# Nanobody variants against a beta-lactamase hydrolase-like protein

The target is the beta-lactamase hydrolase-like protein phosphatase-like domain-containing protein from Rhodobacterales, or possibly one domain of it.

Target sequence: MEIRRITPDYAVTPQIAPDDVPVIAEQGFRTVICNRPDAEIPTELSAQVIRAAVESAGLRFVENPVTHSTMTPERIAAQAAAMAEAPVLAYCASGTRSSVLWALMQAGRMKTDEILAATARGRL

Starting nanobody, numbered sequentially along the chain: QVQLVESGGGMVQPGGSLRLSCAASGFTSSYSLESWVRRAPGKGPEWVSDISSVTGGTYYADSVKGRFTISRDNAKNTLYLQMNSLKPEDTALYYCVKTEFFEDGFIYSWGQGTQVTVSS

Predicted starting complex, target first:
């Protein structure tokens, strides 16, 4: 599991497994977001399986699946709403979609060069 | 890859107005942040305004808030900056910048710039 911090309150990672959840909880995350559609996910790592592990550890789990073609204003707003219980860890296959969602969330809040600098740190 | 061409610069007296345009051509992403960046003589770049192609959300630097308005015409694929109440401090080369998001990262395109000169 490779956690990449974009800000103190928002980090991204590739696909997680149930065994990663104790480490996620220990690092102080309060919300885990699945940005990966079920069609992409092996059954043993399904959103339902990960949700069970996350909620058993006392963390909030949010499903907000996106593909390259489905990062709509509604999905961006859903991602932003999850920030109400920060810090947030968001995952997809590689973490890239979760990073792009964060960048698009910042429109009207931050200037673009600061957004890109933050996402560059998160990619490492 | 997108190509960007700015226009609408020129000379204007303090208190005047100008409208900058940035025409985009070539392949573009549905998911982009579009920006006006200016470079004044002897200074580094200053990001003055942004707009999101997805949400329509806008950002303005404190130095231009209330005076400048960023907008888009989606049918013409053109970005605008309406600049009112211009000051000598606004004198700069103004660039259009487009940051496009793809599955595998970002593409960051700059235009060649249009000169704005505000003087008595």
């Amino acid at each position: 599991m490779e956690i990449r911090r974009i800000t103190p309150d928002y980090a991204v990672t590739p696909q997680i497994a149930p065994d990663d959840v104790p480490v996620i909880a220990e690092q102080g995350f309060r919300t885990v977001i699945c940005n990966r559609p079920d069609a992409e996910i092996p059954t043993e790592l399904s959103a339902q399986v990960i949700r069970a592990a996350v909620e058993s550890a006392g963390l909030r789990f949010v499903e907000n699946p996106v593909t390259h073609s489905t990062m709509t204003p509604e999905r961006i707003a859903a991602q932003a709403a999850a920030m109400a219980e920060a810090p947030v860890l968001a995952y997809c296959a590689s973490g890239t979609r979760s990073s792009v969602l964060w960048a698009l969330m910042q429109a009207g809040r931050m200037k673009t060069d600061e957004i890109l600098a933050a996402t560059a740190r998160g990619r490492l | 890859q997108v190509q960007l061409v700015e226009s609408g610069g020129g000379m204007v007296q303090p208190g005047g107005s100008l409208r900058l345009s940035c025409a985009a051509s070539g392949f573009t992403s549905s998911y982009s942040l579009e920006s006006w960046v200016r470079r004044a003589p002897g200074k580094g770049p200053e990001w003055v305004s942004d707009i999101s192609s997805v949400t329509g959300g806008t950002y303005y630097a404190d130095s231009v808030k209330g005076r400048f308005t960023i907008s888009r015409d989606n049918a013409k694929n053109t970005l605008y900056l309406q600049m009112n109440s211009l000051k000598p401090e606004d004198t700069a080369l103004y660039y259009c910048v487009k940051t496009e998001f793809f599955e595998d990262g970002f593409i960051y395109s700059w235009g060649q710039g249009t000169q704005v000169t505000v003087s008595s």

All structures and binding outcomes here are computed predictions, not laboratory measurements.

## Tyr108→Arg

What does Tyr108→Arg in the binder's CDR3 do? It is expected to enhance affinity greatly, and the variant becomes the running best. Tyrosine rests against the target's Leu116, whereas arginine forms a salt bridge with Asp113 on the same helix. Pairing with this negative charge probably explains the gain.

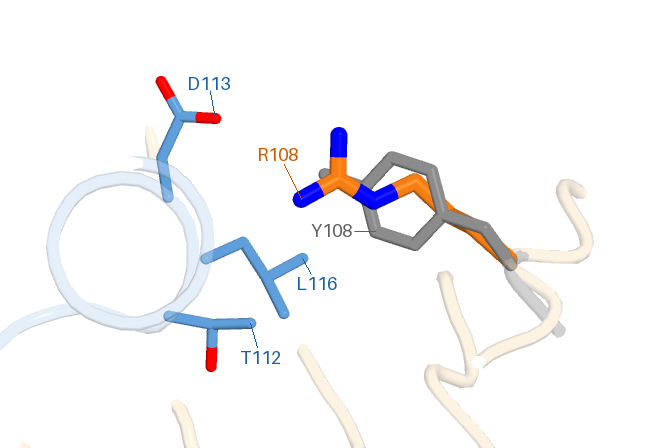
Tyr108→Arg, with the old side chain in gray, the new one in orange, and target residues Thr112, Asp113 and Leu116 in blue. These views use one predicted model apiece and draw its polar contacts as dashes; the discussion ignores those that don't recur across predictions.

## Thr99→Glu

How does Thr99→Glu in CDR3 fare? It underperforms the running best by a wide margin in silico and is dropped. Threonine touches the target's Leu116, and a longer, charged side chain may fit poorly beside that leucine. No reliable pose emerges to confirm this.

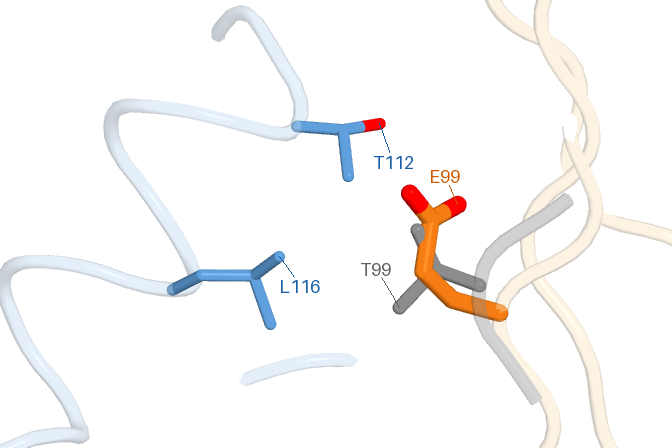
Thr99→Glu, with target residues Thr112 and Leu116.

## Ser35→Asp and Ser52→Arg

What follows from pairing Ser35→Asp in CDR1 with Ser52→Arg in CDR2? The variant is expected to be a much weaker binder, so both serines stay. They only graze the target's Thr112 and Ala107, respectively. Larger, charged groups may be hard to accommodate, but the new pose is uncertain and neither mutation can be singled out.

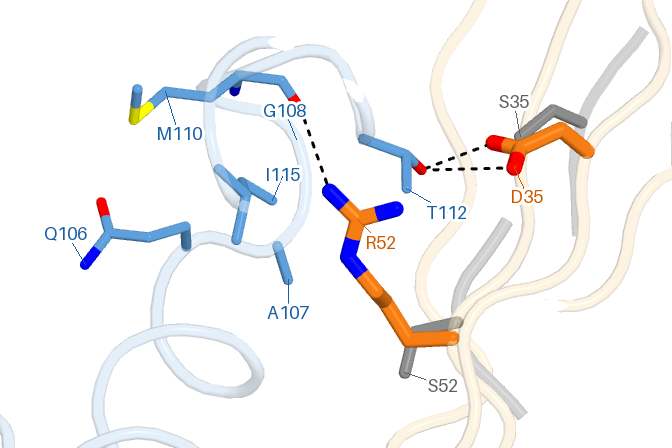
Ser35→Asp and Ser52→Arg, with target residues including Ala107, Met110 and Thr112.

## Thr55→Glu

What is the effect of Thr55→Glu in CDR2? It is expected to reduce affinity sharply and is not kept. Threonine sits against the target's Ile76, which glutamate hardly reaches, and the binder's Val54 loses contact with target Leu104. This hydrophobic patch seems a poor place for a charge.

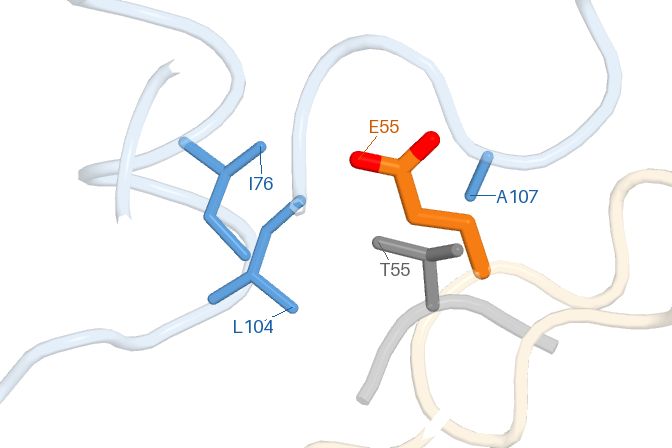
Thr55→Glu, with target residues Ile76, Leu104 and Ala107.

## Thr99→Trp

How does Thr99→Trp in CDR3 compare with the running best? It underperforms heavily in silico, and threonine remains. The large ring may not fit where threonine meets the target's Leu116, although the complex is too uncertain for new contacts to be read.

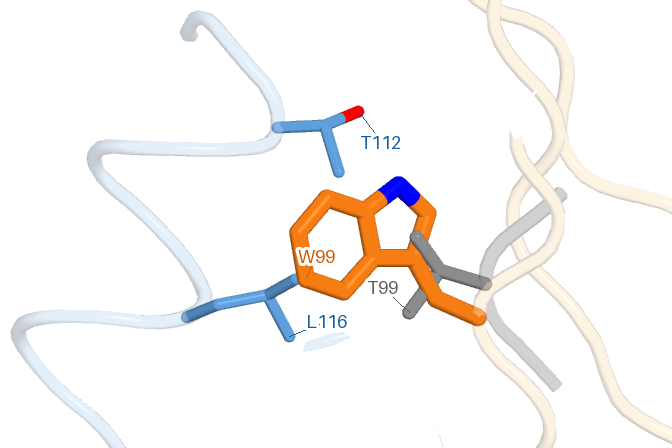
Thr99→Trp, with target residues Thr112 and Leu116.

## Tyr31→Leu

What happens with Tyr31→Leu in CDR1? The variant is expected to be a much stronger binder, and Leu31 joins Arg108 in the running best. Tyrosine hydrogen-bonds to the target's backbone from His68 to Met71. Leucine gives up those bonds but still lies against His68, Met71 and Leu104, while the binder's Phe101 gains a backbone hydrogen bond to target His68. A smaller hydrophobic side chain may let this target loop settle against CDR3.

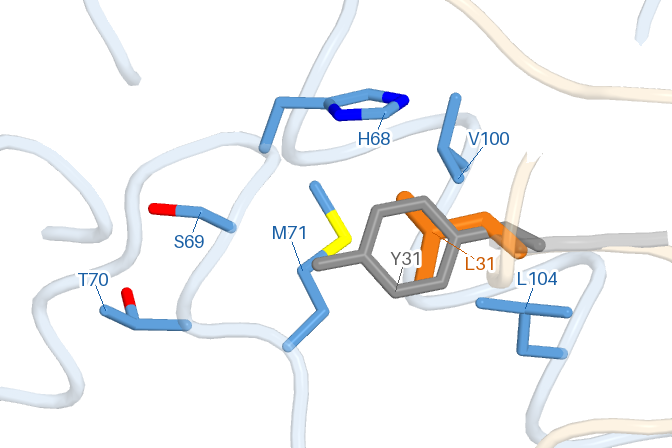
Tyr31→Leu, with target residues including His68, Ser69, Thr70, Met71 and Leu104.

## Ser35→Asp

What does Ser35→Asp in CDR1 do alone? It is expected to reduce affinity and is set aside. Serine just brushes the target's Thr112, while aspartate presses against it and adds a hydrogen bond. However, the binder's Asp50 loses its packing there, suggesting that the two acids compete for the same threonine.

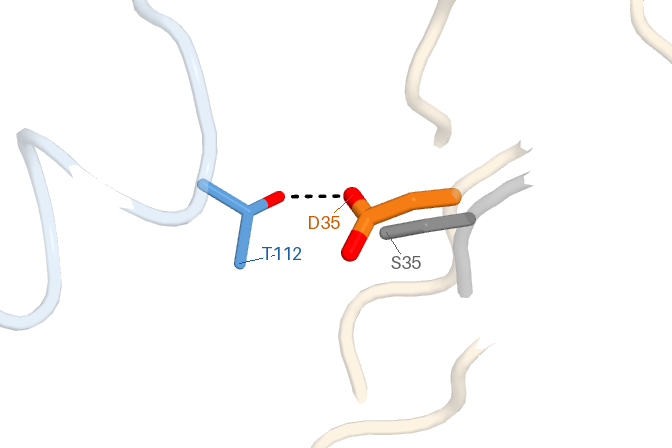
Ser35→Asp, with target residue Thr112.

## Leu31→Ile and Gly57→Ala

How do Leu31→Ile in CDR1 and Gly57→Ala in CDR2 fare together? The variant outperforms the running best in silico, and both mutations carry forward. Isoleucine keeps leucine's target partners, His68, Met71 and Leu104, and alanine nestles against target Ala107, which glycine only skims. The binder's Val54 and Thr55 pick up target Thr72 and Pro73, respectively, though its Phe101 leaves target Leu104. Snugger CDR2 packing is a plausible cause, but the credit belongs to the pair.

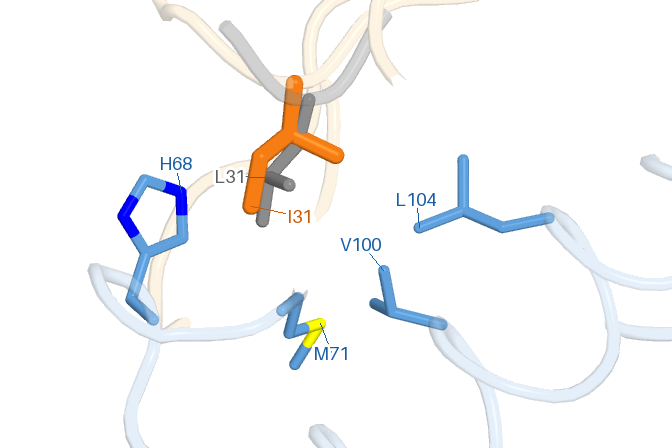
Leu31→Ile, with target residues His68, Met71, Val100 and Leu104.

## Phe106→Ile

What comes of Phe106→Ile in CDR3? Affinity is expected to stay about the same, and the running best keeps phenylalanine. The ring touches the target's Leu116 and Leu124. Isoleucine holds only Leu124, and the binder's Phe101 also loses target Leu116. An aliphatic hydrophobe is apparently enough here.

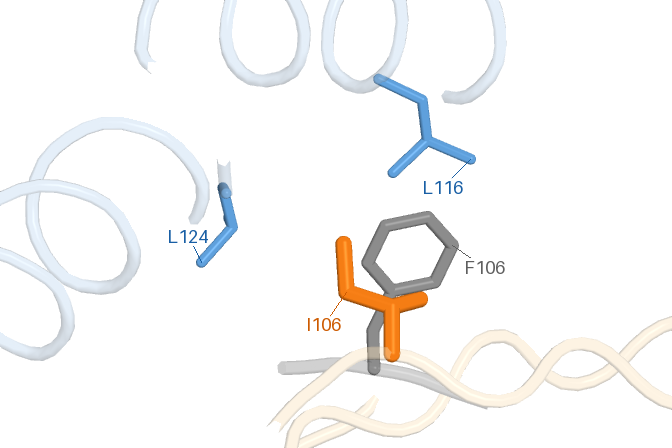
Phe106→Ile, with target residues Leu116 and Leu124.

## Phe106→Asp

And Phe106→Asp at the same position? This variant is expected to be a far weaker binder and is dropped. Aspartate trades contact with the target's Leu116 and Leu124 for a salt bridge to Arg123. The binder's Leu33, Phe101 and Arg108 also part from target Ile115, Leu124 and Leu116, respectively. The charge pair seemingly cannot repay so much lost hydrophobic packing.

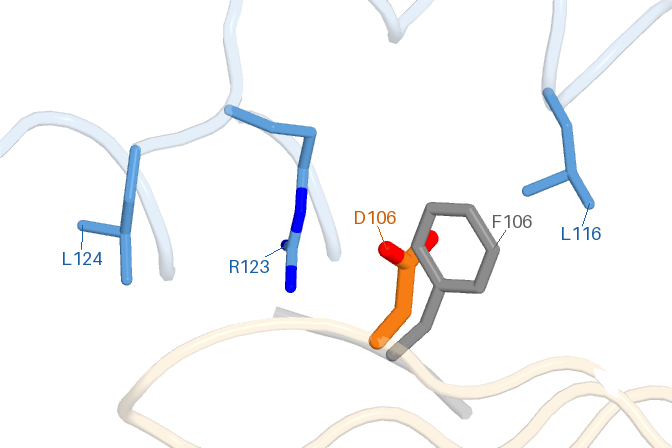
Phe106→Asp, with target residues Leu116, Arg123 and Leu124.

## Val54→Lys and Ala57→Trp

What if CDR2 takes both Val54→Lys and Ala57→Trp? The pair is expected to reduce affinity greatly and is discarded. The binder adopts a different pose. Of valine's target partners, Thr72, Pro73, Ile76 and Leu104, lysine retains only the last, while tryptophan lies on Pro73 and Ile76 instead of Ala107. Added bulk, charge or both may dislodge CDR2.

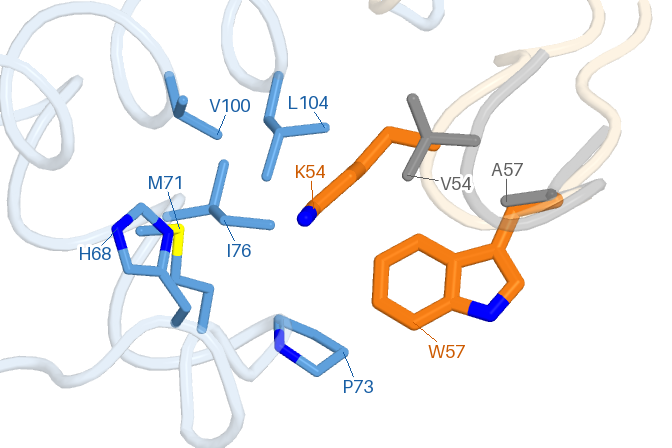
Val54→Lys and Ala57→Trp, with the old binder laid onto the new pose and target residues including Pro73, Ile76 and Leu104.

## Thr99→Phe

Where does Thr99→Phe in CDR3 rank? It underperforms the running best in silico, so threonine stays. The ring keeps the target's Leu116 and adds Thr112, but other contacts shift. Among them, binder Ser29 gains a hydrogen bond to target His68, while binder Phe106 loses target Leu116 and binder Tyr59 loses target Arg109. The extra bulk may crowd its neighbors.

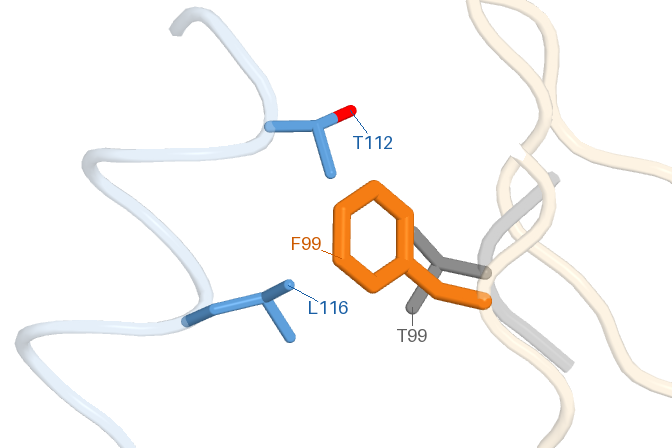
Thr99→Phe, with target residues Thr112 and Leu116.

## Ser52→Tyr and Tyr59→Trp

What do Ser52→Tyr and Tyr59→Trp do in CDR2? The variant is expected to be a much weaker binder and is not retained. In an altered pose, residue 52 goes from skimming the target's Leu104 and Ala107 to hydrogen-bonding with His68 and touching Val100. Binder residue 59 leaves the target's Gly108–Lys111 loop for Ile76 and Leu104. The original arrangement may lack room for one or both larger side chains.

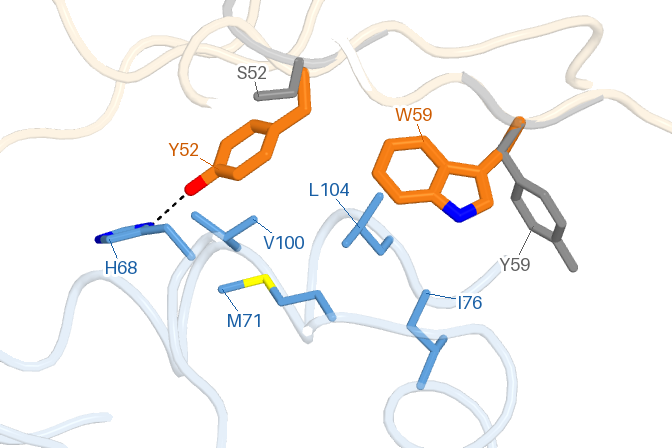
Ser52→Tyr and Tyr59→Trp, with the old binder laid onto the new pose and target residues including His68, Ile76, Val100 and Leu104.

## Glu103→Leu

How does Glu103→Leu in CDR3 perform? It roughly matches the running best in silico, and glutamate remains. Both side chains touch the target's His68. Leucine also reaches target Arg97, and binder Ser29 gains a hydrogen bond to target His68. The contacts do not explain why these additions bring no benefit.

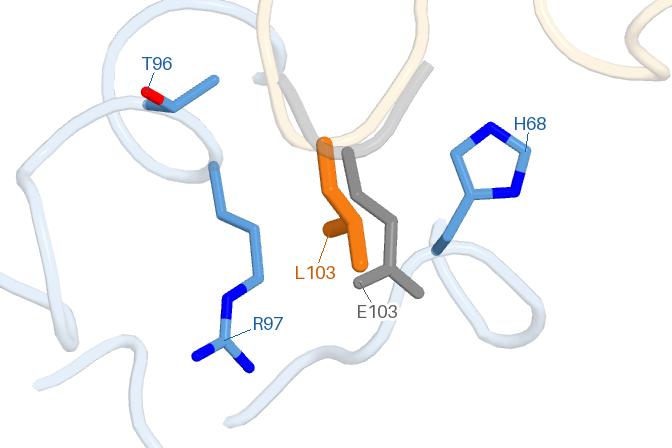
Glu103→Leu, with target residues His68, Thr96 and Arg97.

## Ser29→Gly and Ile31→Arg

What results from Ser29→Gly with Ile31→Arg in CDR1? The pair is expected to reduce affinity, and neither is kept. Glycine loses serine's faint contact with the target's His68. Arginine preserves isoleucine's packing and hydrogen-bonds to that histidine, but among other shifts, binder Phe101 loses its backbone bond to it. That exchange or a more flexible CDR1 could be responsible.

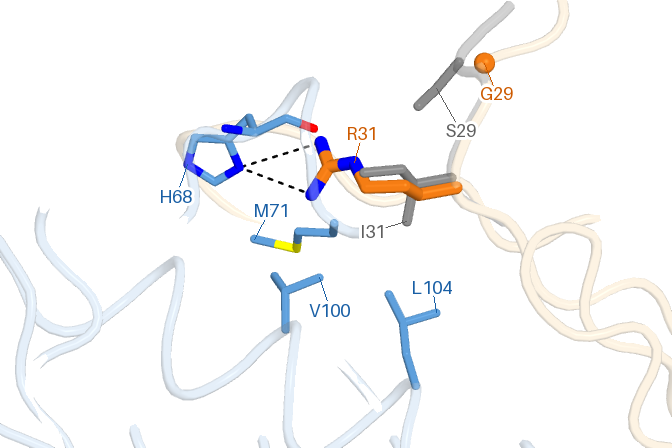
Ser29→Gly and Ile31→Arg, with target residues His68, Met71, Val100 and Leu104.

## Phe106→Ser

How does Phe106→Ser in CDR3 turn out? The variant is expected to be a weaker binder and is set aside. Where phenylalanine covers the target's Leu116 and Leu124, serine scarcely reaches Leu124. It is probably too small and polar for this surface.

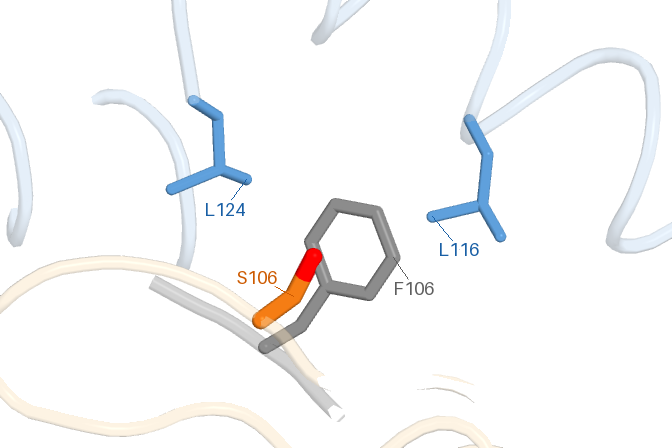
Phe106→Ser, with target residues Leu116 and Leu124.

## Leu33→Met and Tyr59→Asn

What about Leu33→Met in CDR1 with Tyr59→Asn in CDR2? The variant underperforms in silico, leaving the running best unchanged. Methionine keeps the target's Ile115 but swaps Thr112 for Ala107. Tyrosine spans the target loop from Gly108 to Lys111, whereas asparagine meets only Gly108. Reduced loop coverage may matter, though neither mutation is tested alone.

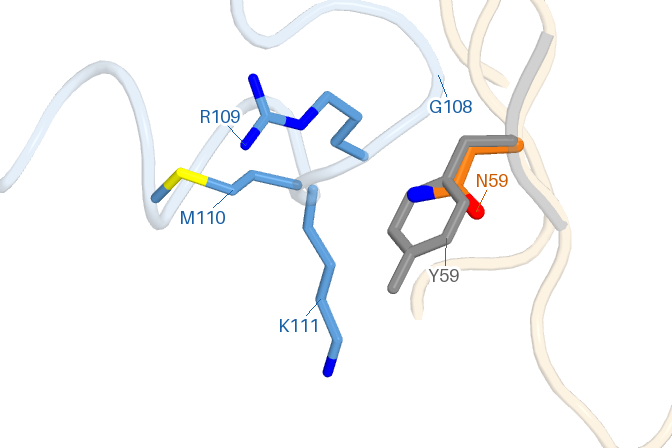
Tyr59→Asn, with target residues Gly108, Arg109, Met110 and Lys111.

## The overall best and what the target favors

The best design carries Tyr31→Ile, Gly57→Ala and Tyr108→Arg. It is expected to be a much stronger binder than the start, and its interface is predicted with confidence.

Final sequence: QVQLVESGGGMVQPGGSLRLSCAASGFTSSISLESWVRRAPGKGPEWVSDISSVTGATYYADSVKGRFTISRDNAKNTLYLQMNSLKPEDTALYYCVKTEFFEDGFIRSWGQGTQVTVSS

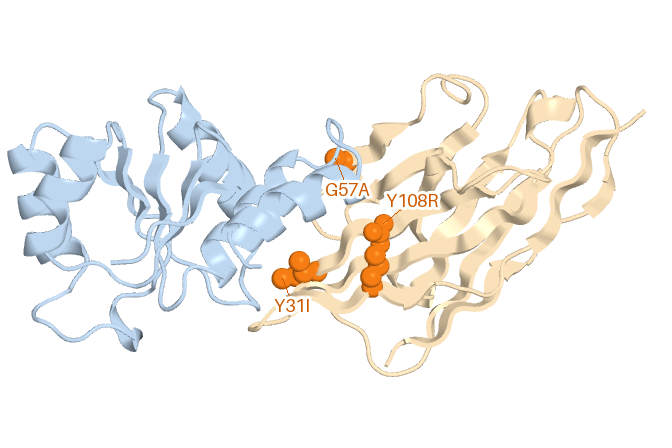
The final complex, with the target in pale blue, the binder in pale orange, and side chains that differ from the start as orange spheres.

The predictions favor a largely hydrophobic interface with a few polar anchors. Binder position 31 suits leucine or isoleucine against the target's His68, Met71 and Leu104, and binder position 106 suits phenylalanine or isoleucine beside target Leu124. The binder's Phe101 covers target Val100, Ala103, Leu116 and Leu124 while making a backbone hydrogen bond to His68. The other anchors are binder Arg108, paired with target Asp113, and binder Asp50, hydrogen-bonded to target Thr112.

They also favor compact binder residues at 52, 54, 55, 57 and 99, with Tyr59 lying along the target's Gly108–Lys111 loop. They disfavor extra bulk or charge in that compact set, an acid at binder position 35, and small polar or acidic residues at 106. On this target, a new hydrogen bond or salt bridge is best avoided when it displaces well-fitted packing nearby.